A binder for this bacterial response regulatory domain-containing protein faces a mixed surface, where oily side chains lie among charged and hydrogen-bonding groups on helices and neighboring loops. The chemical problem is to cover the oily parts without stranding polar groups away from water. All structures and binding outcomes here are computational predictions, and none has been measured experimentally.

The target sequence: MPYKILLIDDDPFIVEMYVLKFKDEHFTIEVASNGEDGVKKAKSFAPDVILLDVVMPGIDGFQTLELLRKEGNARKIIMLTNLGQKEDVERGMKLGADDYIVKAHFTPSEVVAKVRSVLGIT

The starting binder, a 118-residue nanobody: EVQLVESGGGLVQPGRSLTLSCAASGFTVSTSLLGWYRQAPGKQRELVAAIDGDSEMYADSVKGRFTISRDNAKNSIYLQMNSLRPEDTALYYCARFIGSFRGSSIVWGQGTQVTVSS

Structure prediction before any mutation:
């Protein structure tokens, strides 16, 4: 069974690029365009990894992370965002993210490698 | 100022080839994630191809027919389009993926029209 990715990001063009990349890498991927939908889909889709943007309308990614952890979600959560100052990274990690990726610093191929690392696969 | 300028579009017959060019200024293509999107009339803009370092990505609809490439000396990317079909008719946009706090992480060019018709 392919590993399952939930991408929570409101930018349709960035989402399309990651969807194409993860499908090429043999993952099953589902998308939520906001944090509220992301929390609902985290339950129904039961992803192995959640990729979570911060800057979104409605609840932001930090608020979304808090909700996921408050509901007892023990899945791997990687922040995937352009919000990359030291304080932001520290906040995400303190709130329970398993990793923090600044999109501008990593190619889609490198993001896939990070996901594989978090899952313990090659 | 970051700019992307597409060229090379036109009217071509089905089965023919066309090369699109995208000249970049204000940044270096060799260290950037870049790609081509297209928008057909009445349709949403869709990813066609992208390049990240040595890795190339293609939409299923164009695999085997289109090739993305980069020329660092000219600070440009290209889309070689072979075996063109009427459904490839669209406005083609060069795109650069960048970071943003408040909006789209993509910078768009103005687009170049490709029309495939007999």
């Amino acid at each position: 069974m392919p590993y399952k990715i939930l991408l929570i990001d409101d930018d349709p063009f960035i989402v399309e690029m990651y969807v194409l990349k993860f499908k090429d890498e043999h993952f099953t991927i589902e998308v939520a365009s906001n944090g509220e939908d992301g929390v609902k889909k985290a339950k129904s889709f039961a992803p192995d990894v959640i990729l979570l943007d911060v800057v979104m309308p409605g609840i932001d990614g930090f608020q979304t992370l808090e909700l996921l952890r408050k509901e007892g979600n023990a899945r791997k959560i990687i922040m995937l965002t352009n919000l990359g100052q030291k304080e932001d990274v520290e906040r995400g990690m303190k709130l329970g993210a398993d990793d923090y990726i600044v999109k501008a610093h990593f190619t889609p191929s490198e993001v896939v490698a990070k996901v594989r690392s978090v899952l313990g696969i090659t | 100022e970051v700019q992307l300028v597409e060229s090379g579009g036109g009217l071509v017959q089905p089965g023919r080839s066309l090369t699109l060019s995208c000249a970049a200024s204000g940044f270096t293509v060799s260290t950037s994630l870049l790609g081509w999107y297209r928008q057909a009339p009445g349709k949403q803009r869709e990813l066609v191809a992208a390049i990240d370092g040595d890795s190339e990505m293609y939409a299923d609809s164009v695999k085997g027919r289109f090739t993305i490439s980069r020329d660092n000396a000219k600070n440009s990317i290209y889309l070689q389009m072979n075996s063109l079909r009427p459904e490839d008719t669209a406005l083609y946009y060069c795109a650069r993926f960048i970071g943003s706090f408040r909006g789209s992480s993509i910078v768009w060019g103005q687009g170049t029209q490709v029309t495939v018709s007999s």

Numbering runs sequentially along each chain, without an antibody scheme. Mutations are always in the binder and are made on the template, the best design so far. They are carried forward only when their variant becomes the template.

Problem: In the CDR2 loop, binder D52 touches target T107 and P108 and hydrogen-bonds to S109. In CDR3, G99 grazes target N82 and A104. What is the expected outcome of D52E/G99F?

Solution: Probably much improved binding, and this becomes the template. E52 keeps the bonds to target S109 and adds a salt bridge to K21, while F99 rests against target I14, K103 and A104. Longer reach and added nonpolar burial may both contribute.

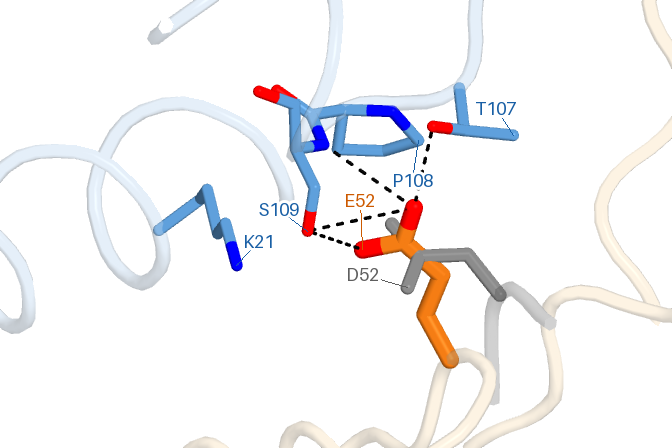
D52E beside target K21, T107, P108 and S109, with the old side chain gray, the new orange and the target's residues blue. Throughout, dashed lines are the polar contacts of just the one model drawn; some don't hold up in repeat predictions, and the text doesn't count them.

Problem: Binder L33, in CDR1, lies against target M17 and P108. Binder S55 hydrogen-bonds to target K21, and the S100 backbone to target N82. Does L33W/S55D/S100T help, hurt or do neither?

Solution: It is predicted to hurt. D55 gains a salt bridge to target K21, but T100 loses the backbone bond. W33 reaches no new partner, so its bulk may be a burden.

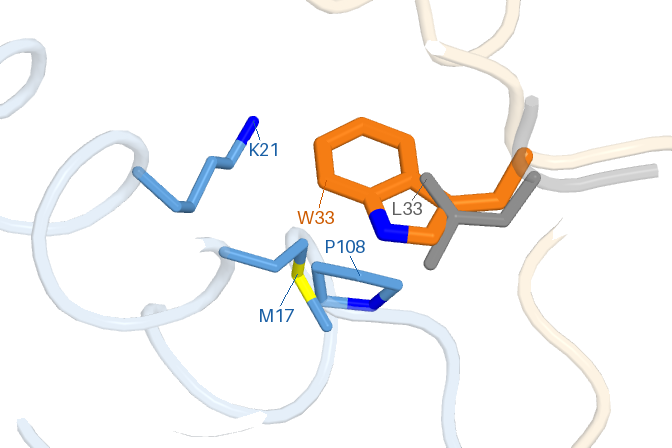
L33W beside target M17, K21 and P108.

Problem: In CDR3, F97 contacts target M17, and the S100 backbone bonds to target N82. Should F97N/S100H be considered a downgrade?

Solution: Yes, a large predicted downgrade, with no reliable bound arrangement. Losing a nonpolar ring beside methionine is a plausible cause, though the histidine may share the blame.

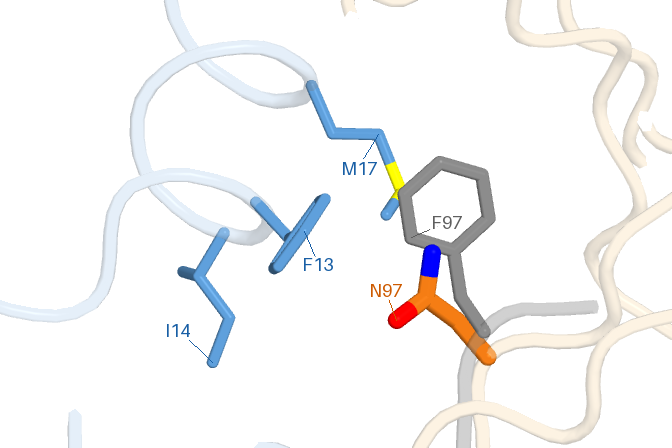
F97N with target F13, I14 and M17.

Problem: Binder L33 touches target M17 and P108, and F99 touches target I14, K103 and A104. If we make L33W/F99Y, do we lose affinity?

Solution: Yes, predicted affinity falls sharply. W33 keeps the same partners, but Y99 leaves target I14, and binder S55 loses its bond to target K21. The larger side chains may disturb the fit.

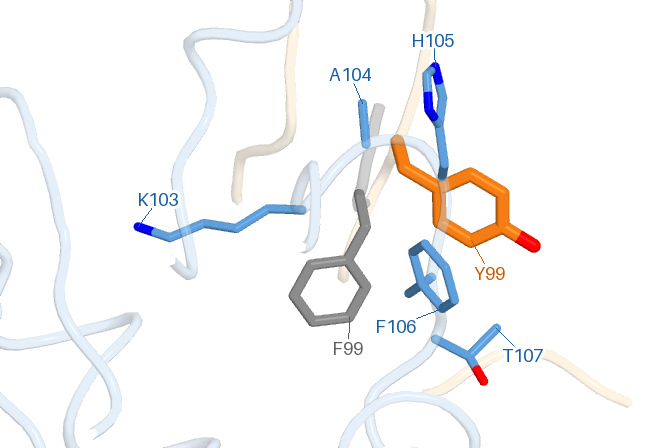
F99Y near target K103, A104 and H105, with the old binder overlaid on the new pose.

Problem: Binder L33 sits on target M17 and P108, while E56, in CDR2, only brushes target D24. Might L33V/E56L be expected to bind more poorly?

Solution: No, it is expected to bind better, and it becomes the template. V33 keeps both partners, L56 stays peripheral, and binder M57 now reaches target D24. A more compact fit or the removal of negative charge near that aspartate could explain the gain.

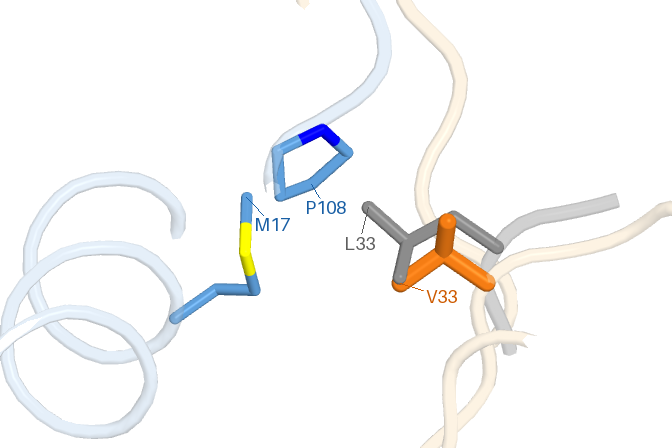
L33V against target M17 and P108.

Problem: Binder E52 pairs with target K21 and hydrogen-bonds to T107 and S109. In CDR3, G103 skims target N82. Does E52F/G103T weaken binding?

Solution: Yes, the model says it does. F52 lies against target T107 and P108 but cannot supply the polar bonds, a likely cost. T103 finds no stable partner, the binder shifts, and its framework Y37 loses a bond to the backbone of target F13.

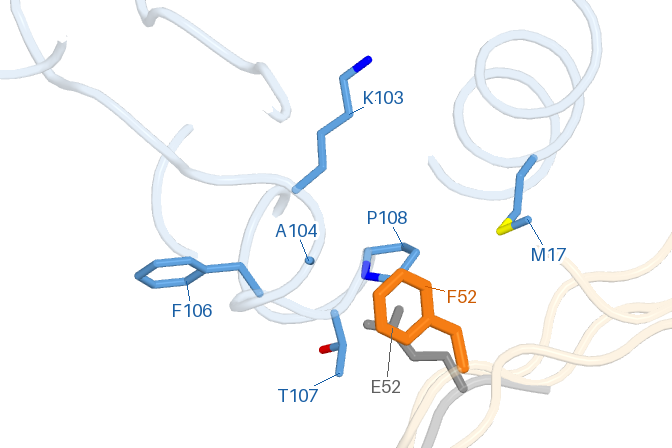
E52F near target M17, T107 and P108, with the old binder overlaid on the new pose.

Problem: Binder M57 covers target L20, K21 and D24. In CDR3, S100 grazes target N82 and A104, while S104 touches target I14 and bonds to N82. What should we expect from M57D/S100F/S104Y?

Solution: Much diminished binding is predicted, and no convincing complex emerges. An acid near target D24 could be repelled, and two new rings could crowd the loop.

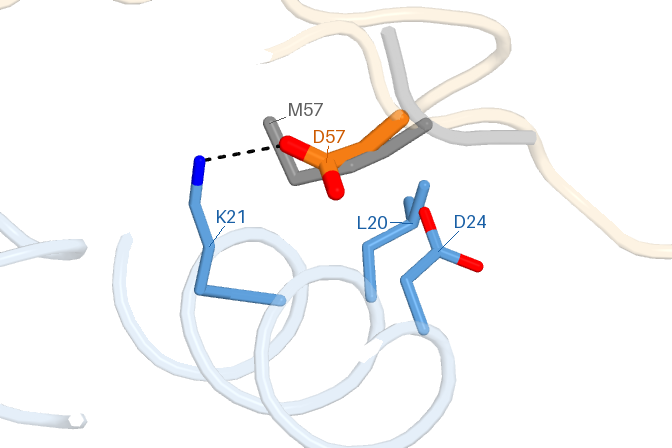
M57D with target L20, K21 and D24.

Problem: Binder E52 pairs with target K21, A59 brushes target L20, and F97 meets target M17. Is E52K/A59I/F97G helpful, harmful or neutral?

Solution: Very harmful, by prediction, and the binder cannot be placed reliably. Lysine would face another lysine, and glycine removes a nonpolar contact, so either could be responsible.

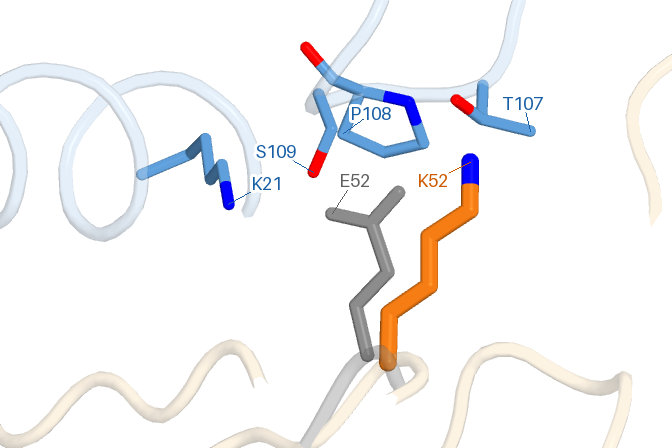
E52K near target K21, T107, P108 and S109, with the variant overlaid on the earlier pose.

Problem: Binder V33 contacts target M17 and P108, and S104 contacts target I14 and N82. Is V33W/S104E a step down from the template?

Solution: Yes, a steep one in the model. W33 adds contact with target Y18 as binder F99 loses it, and E104 has no lasting partner. The two rings may compete for space.

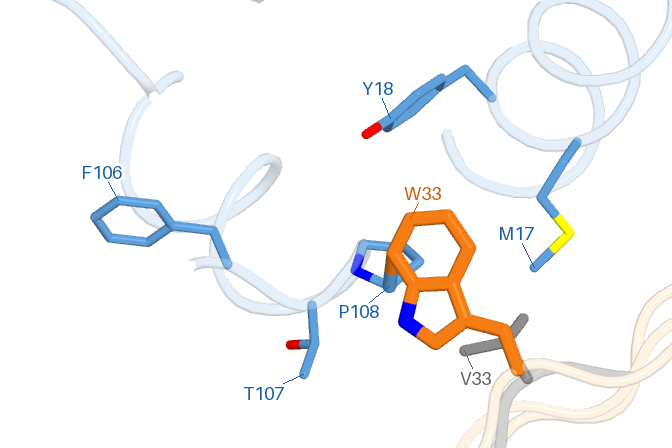
V33W among target M17, Y18 and P108.

Problem: Binder E52 bonds to target K21, T107 and S109, and S104 to target N82. Does making E52S/S104D cost affinity?

Solution: Yes, computed affinity drops greatly. S52 loses those bonds, probably because it is too short. D104 keeps the bond to target N82 and pairs with K103, but also approaches the target's acidic D9, D11 and D53, which may offset that attraction.

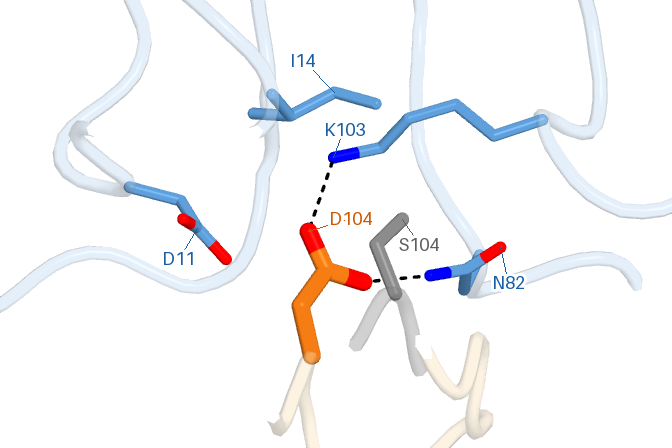
S104D beside target D11, I14, N82 and K103.

Problem: Binder L56 hardly meets target D24, while F97 rests on target M17. Should we expect poorer binding from L56I/F97W?

Solution: Yes, far poorer binding is expected. I56 remains peripheral, and W97 touches both target I14 and M17. The contacts do not explain the loss.

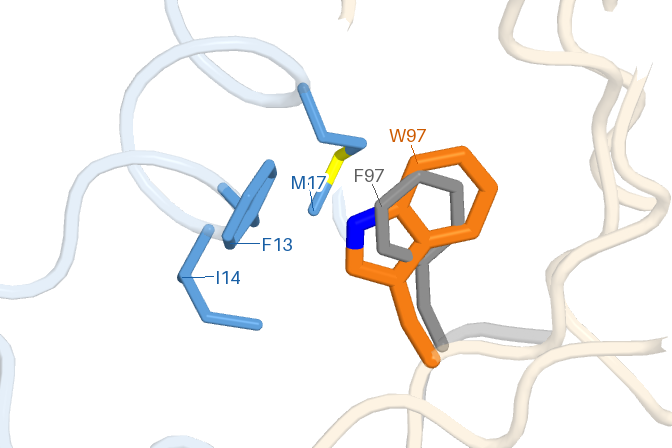
F97W with target F13, I14 and M17.

Problem: In CDR3, F101 lies on target A104 and H105, and S104 meets target I14 and N82. Does F101W/S104Y weaken binding?

Solution: Yes, the predicted weakening is large. W101 retains only target H105, and Y104 bonds to target D11 instead of N82. Binder F99 loses target M17 and Y18, suggesting that the added bulk unsettles the loop.

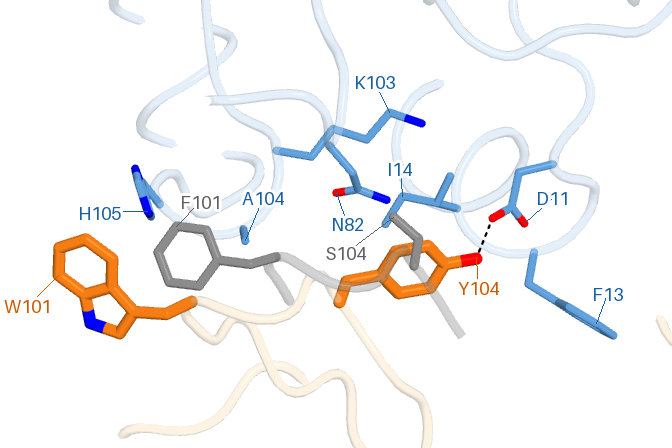
S104Y and F101W near target D11, I14, N82, A104 and H105.

Problem: Binder S55 hydrogen-bonds to target K21, and F97 contacts target M17. What is the likely result of S55H/F97L?

Solution: Diminished binding is predicted. H55 loses the hydrogen bond. L97 reaches target I14 and M17, but binder F99 slips off that methionine. Either loss may matter.

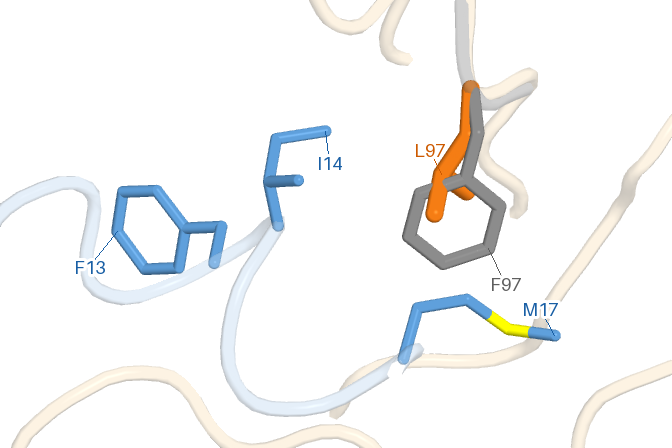
F97L with target F13, I14 and M17.

Problem: Binder S55 bonds to target K21, while F99 spans target I14, M17, Y18 and K103. How would you rate S55E/F99N?

Solution: It hurts modeled binding. N99 keeps only target K103, probably leaving oily surface uncovered. E55 forms a salt bridge with target K21 but sits near the like charge of target E25.

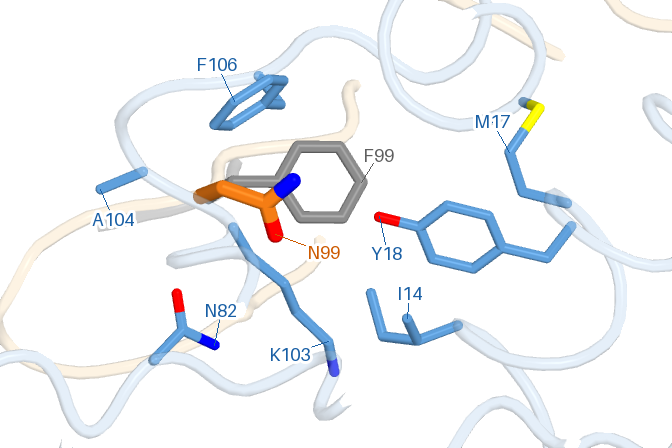
F99N among target I14, M17, Y18 and K103.

Problem: Binder L56 skims target D24, and F99 covers target I14, M17, Y18 and K103. Would L56D/F99Y count as a downgrade?

Solution: Yes, a predicted downgrade. D56 stays marginal, while Y99 trades target I14, M17 and Y18 for A104 and P108. Its hydroxyl may be ill suited to the oily patch.

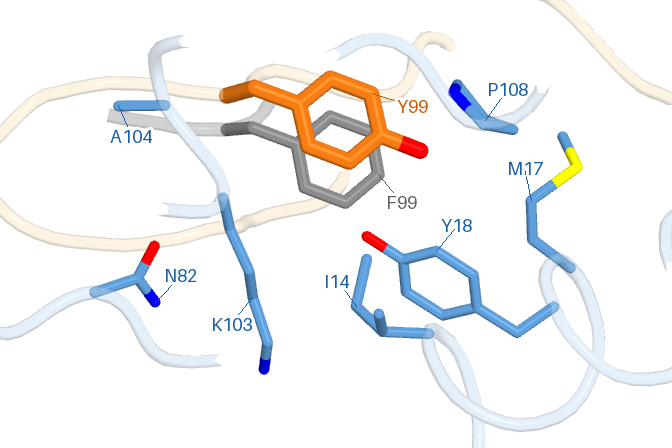
F99Y among target I14, M17, Y18, K103, A104 and P108.

Problem: Binder E52 bonds to target K21, T107 and S109, and Y58 grazes target L20. If we make E52T/Y58L, does affinity fall?

Solution: Yes, a large fall is predicted, with no dependable bound structure. Threonine lacks glutamate's reach and charge, a likely cause, although binder Y58 may also support its own loop.

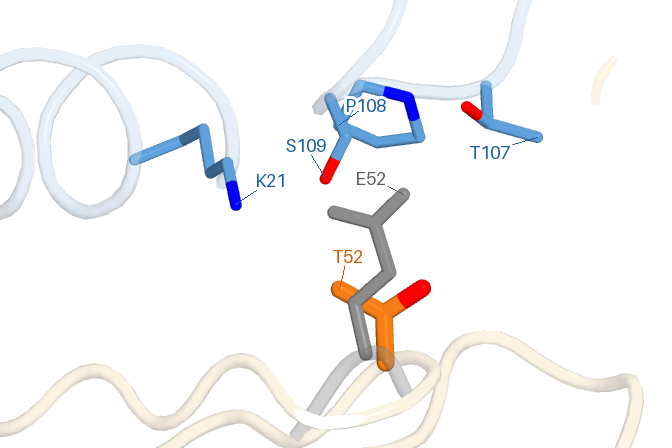
E52T near target K21, T107, P108 and S109, with the variant overlaid on the earlier pose.

Problem: Binder L56 brushes target D24, S104 meets target I14 and N82, and I106 lies on target F13 and I14. Might L56G/S104D/I106V bind more poorly?

Solution: No, better binding is expected, and this becomes the template. G56 stays peripheral, D104 has no persistent contact, and V106 keeps only target F13. Elsewhere, binder F97 gains target I14 and the S100 backbone bonds to target N82. The benefit may come indirectly from CDR3 settling, but no single mutation can be credited.

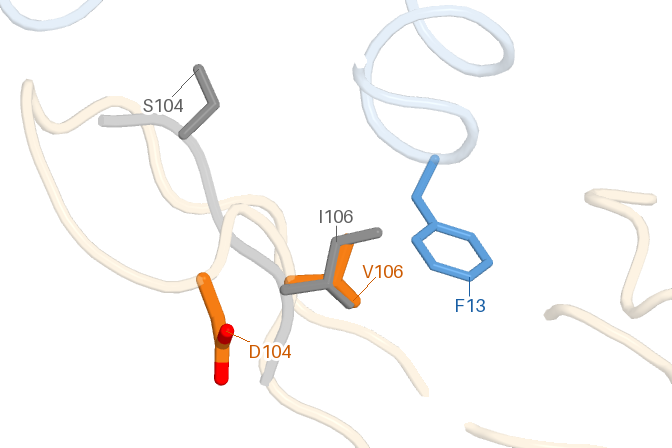
S104D and I106V with target F13, the old binder overlaid on the new pose.

Problem: Binder V33 touches target M17 and P108, and A59 scarcely reaches target L20. Does V33F/A59D weaken binding?

Solution: Yes, it is predicted to. Both positions keep their partners, so the contacts offer no explanation, though crowding would fit the tryptophan variants at binder position 33.

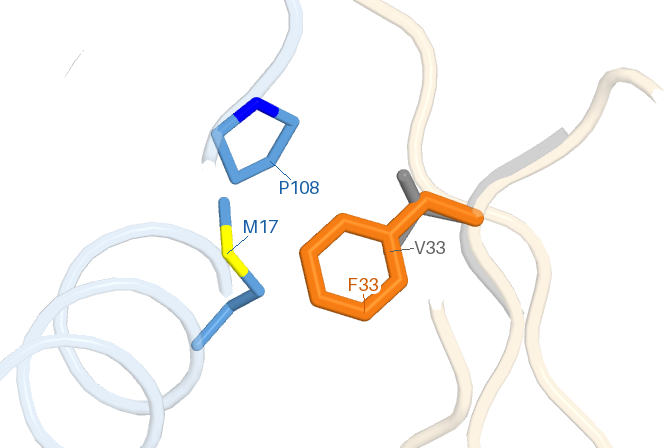
V33F against target M17 and P108.

The best design carries L33V/D52E/E56G/G99F/S104D/I106V relative to the start and is predicted to bind far better, with a confidently modeled interface.

Its sequence: EVQLVESGGGLVQPGRSLTLSCAASGFTVSTSVLGWYRQAPGKQRELVAAIEGDSGMYADSVKGRFTISRDNAKNSIYLQMNSLRPEDTALYYCARFIFSFRGDSVVWGQGTQVTVSS

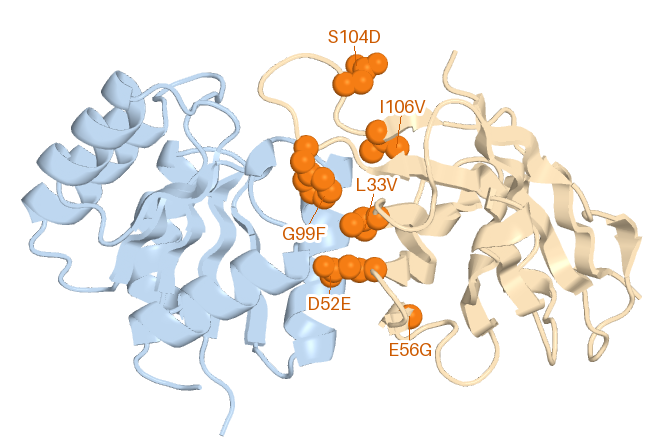
The whole final complex, with the target pale blue, the binder pale orange and side chains that differ from the start as orange spheres.

The predictions favor a binder that covers target F13, I14, M17, L20 and P108 with closely fitted nonpolar side chains. On the binder, that means phenylalanines at 97 and 99 and a compact valine at 33, supported by M57, V106 and framework Y37, L47 and W108. At the polar edge, they favor glutamate at binder position 52, long enough to pair with target K21 while bonding to T107 and S109. Binder S105 and the S100 backbone add hydrogen bonds to target D11 and N82, respectively.

On the same evidence, avoid aromatic bulk at binder positions 33 and 104, loss of the acid at 52, and replacement of either phenylalanine at 97 or 99, even by a similar ring. Because every variant combines mutations, these preferences are inferences from recurring patterns.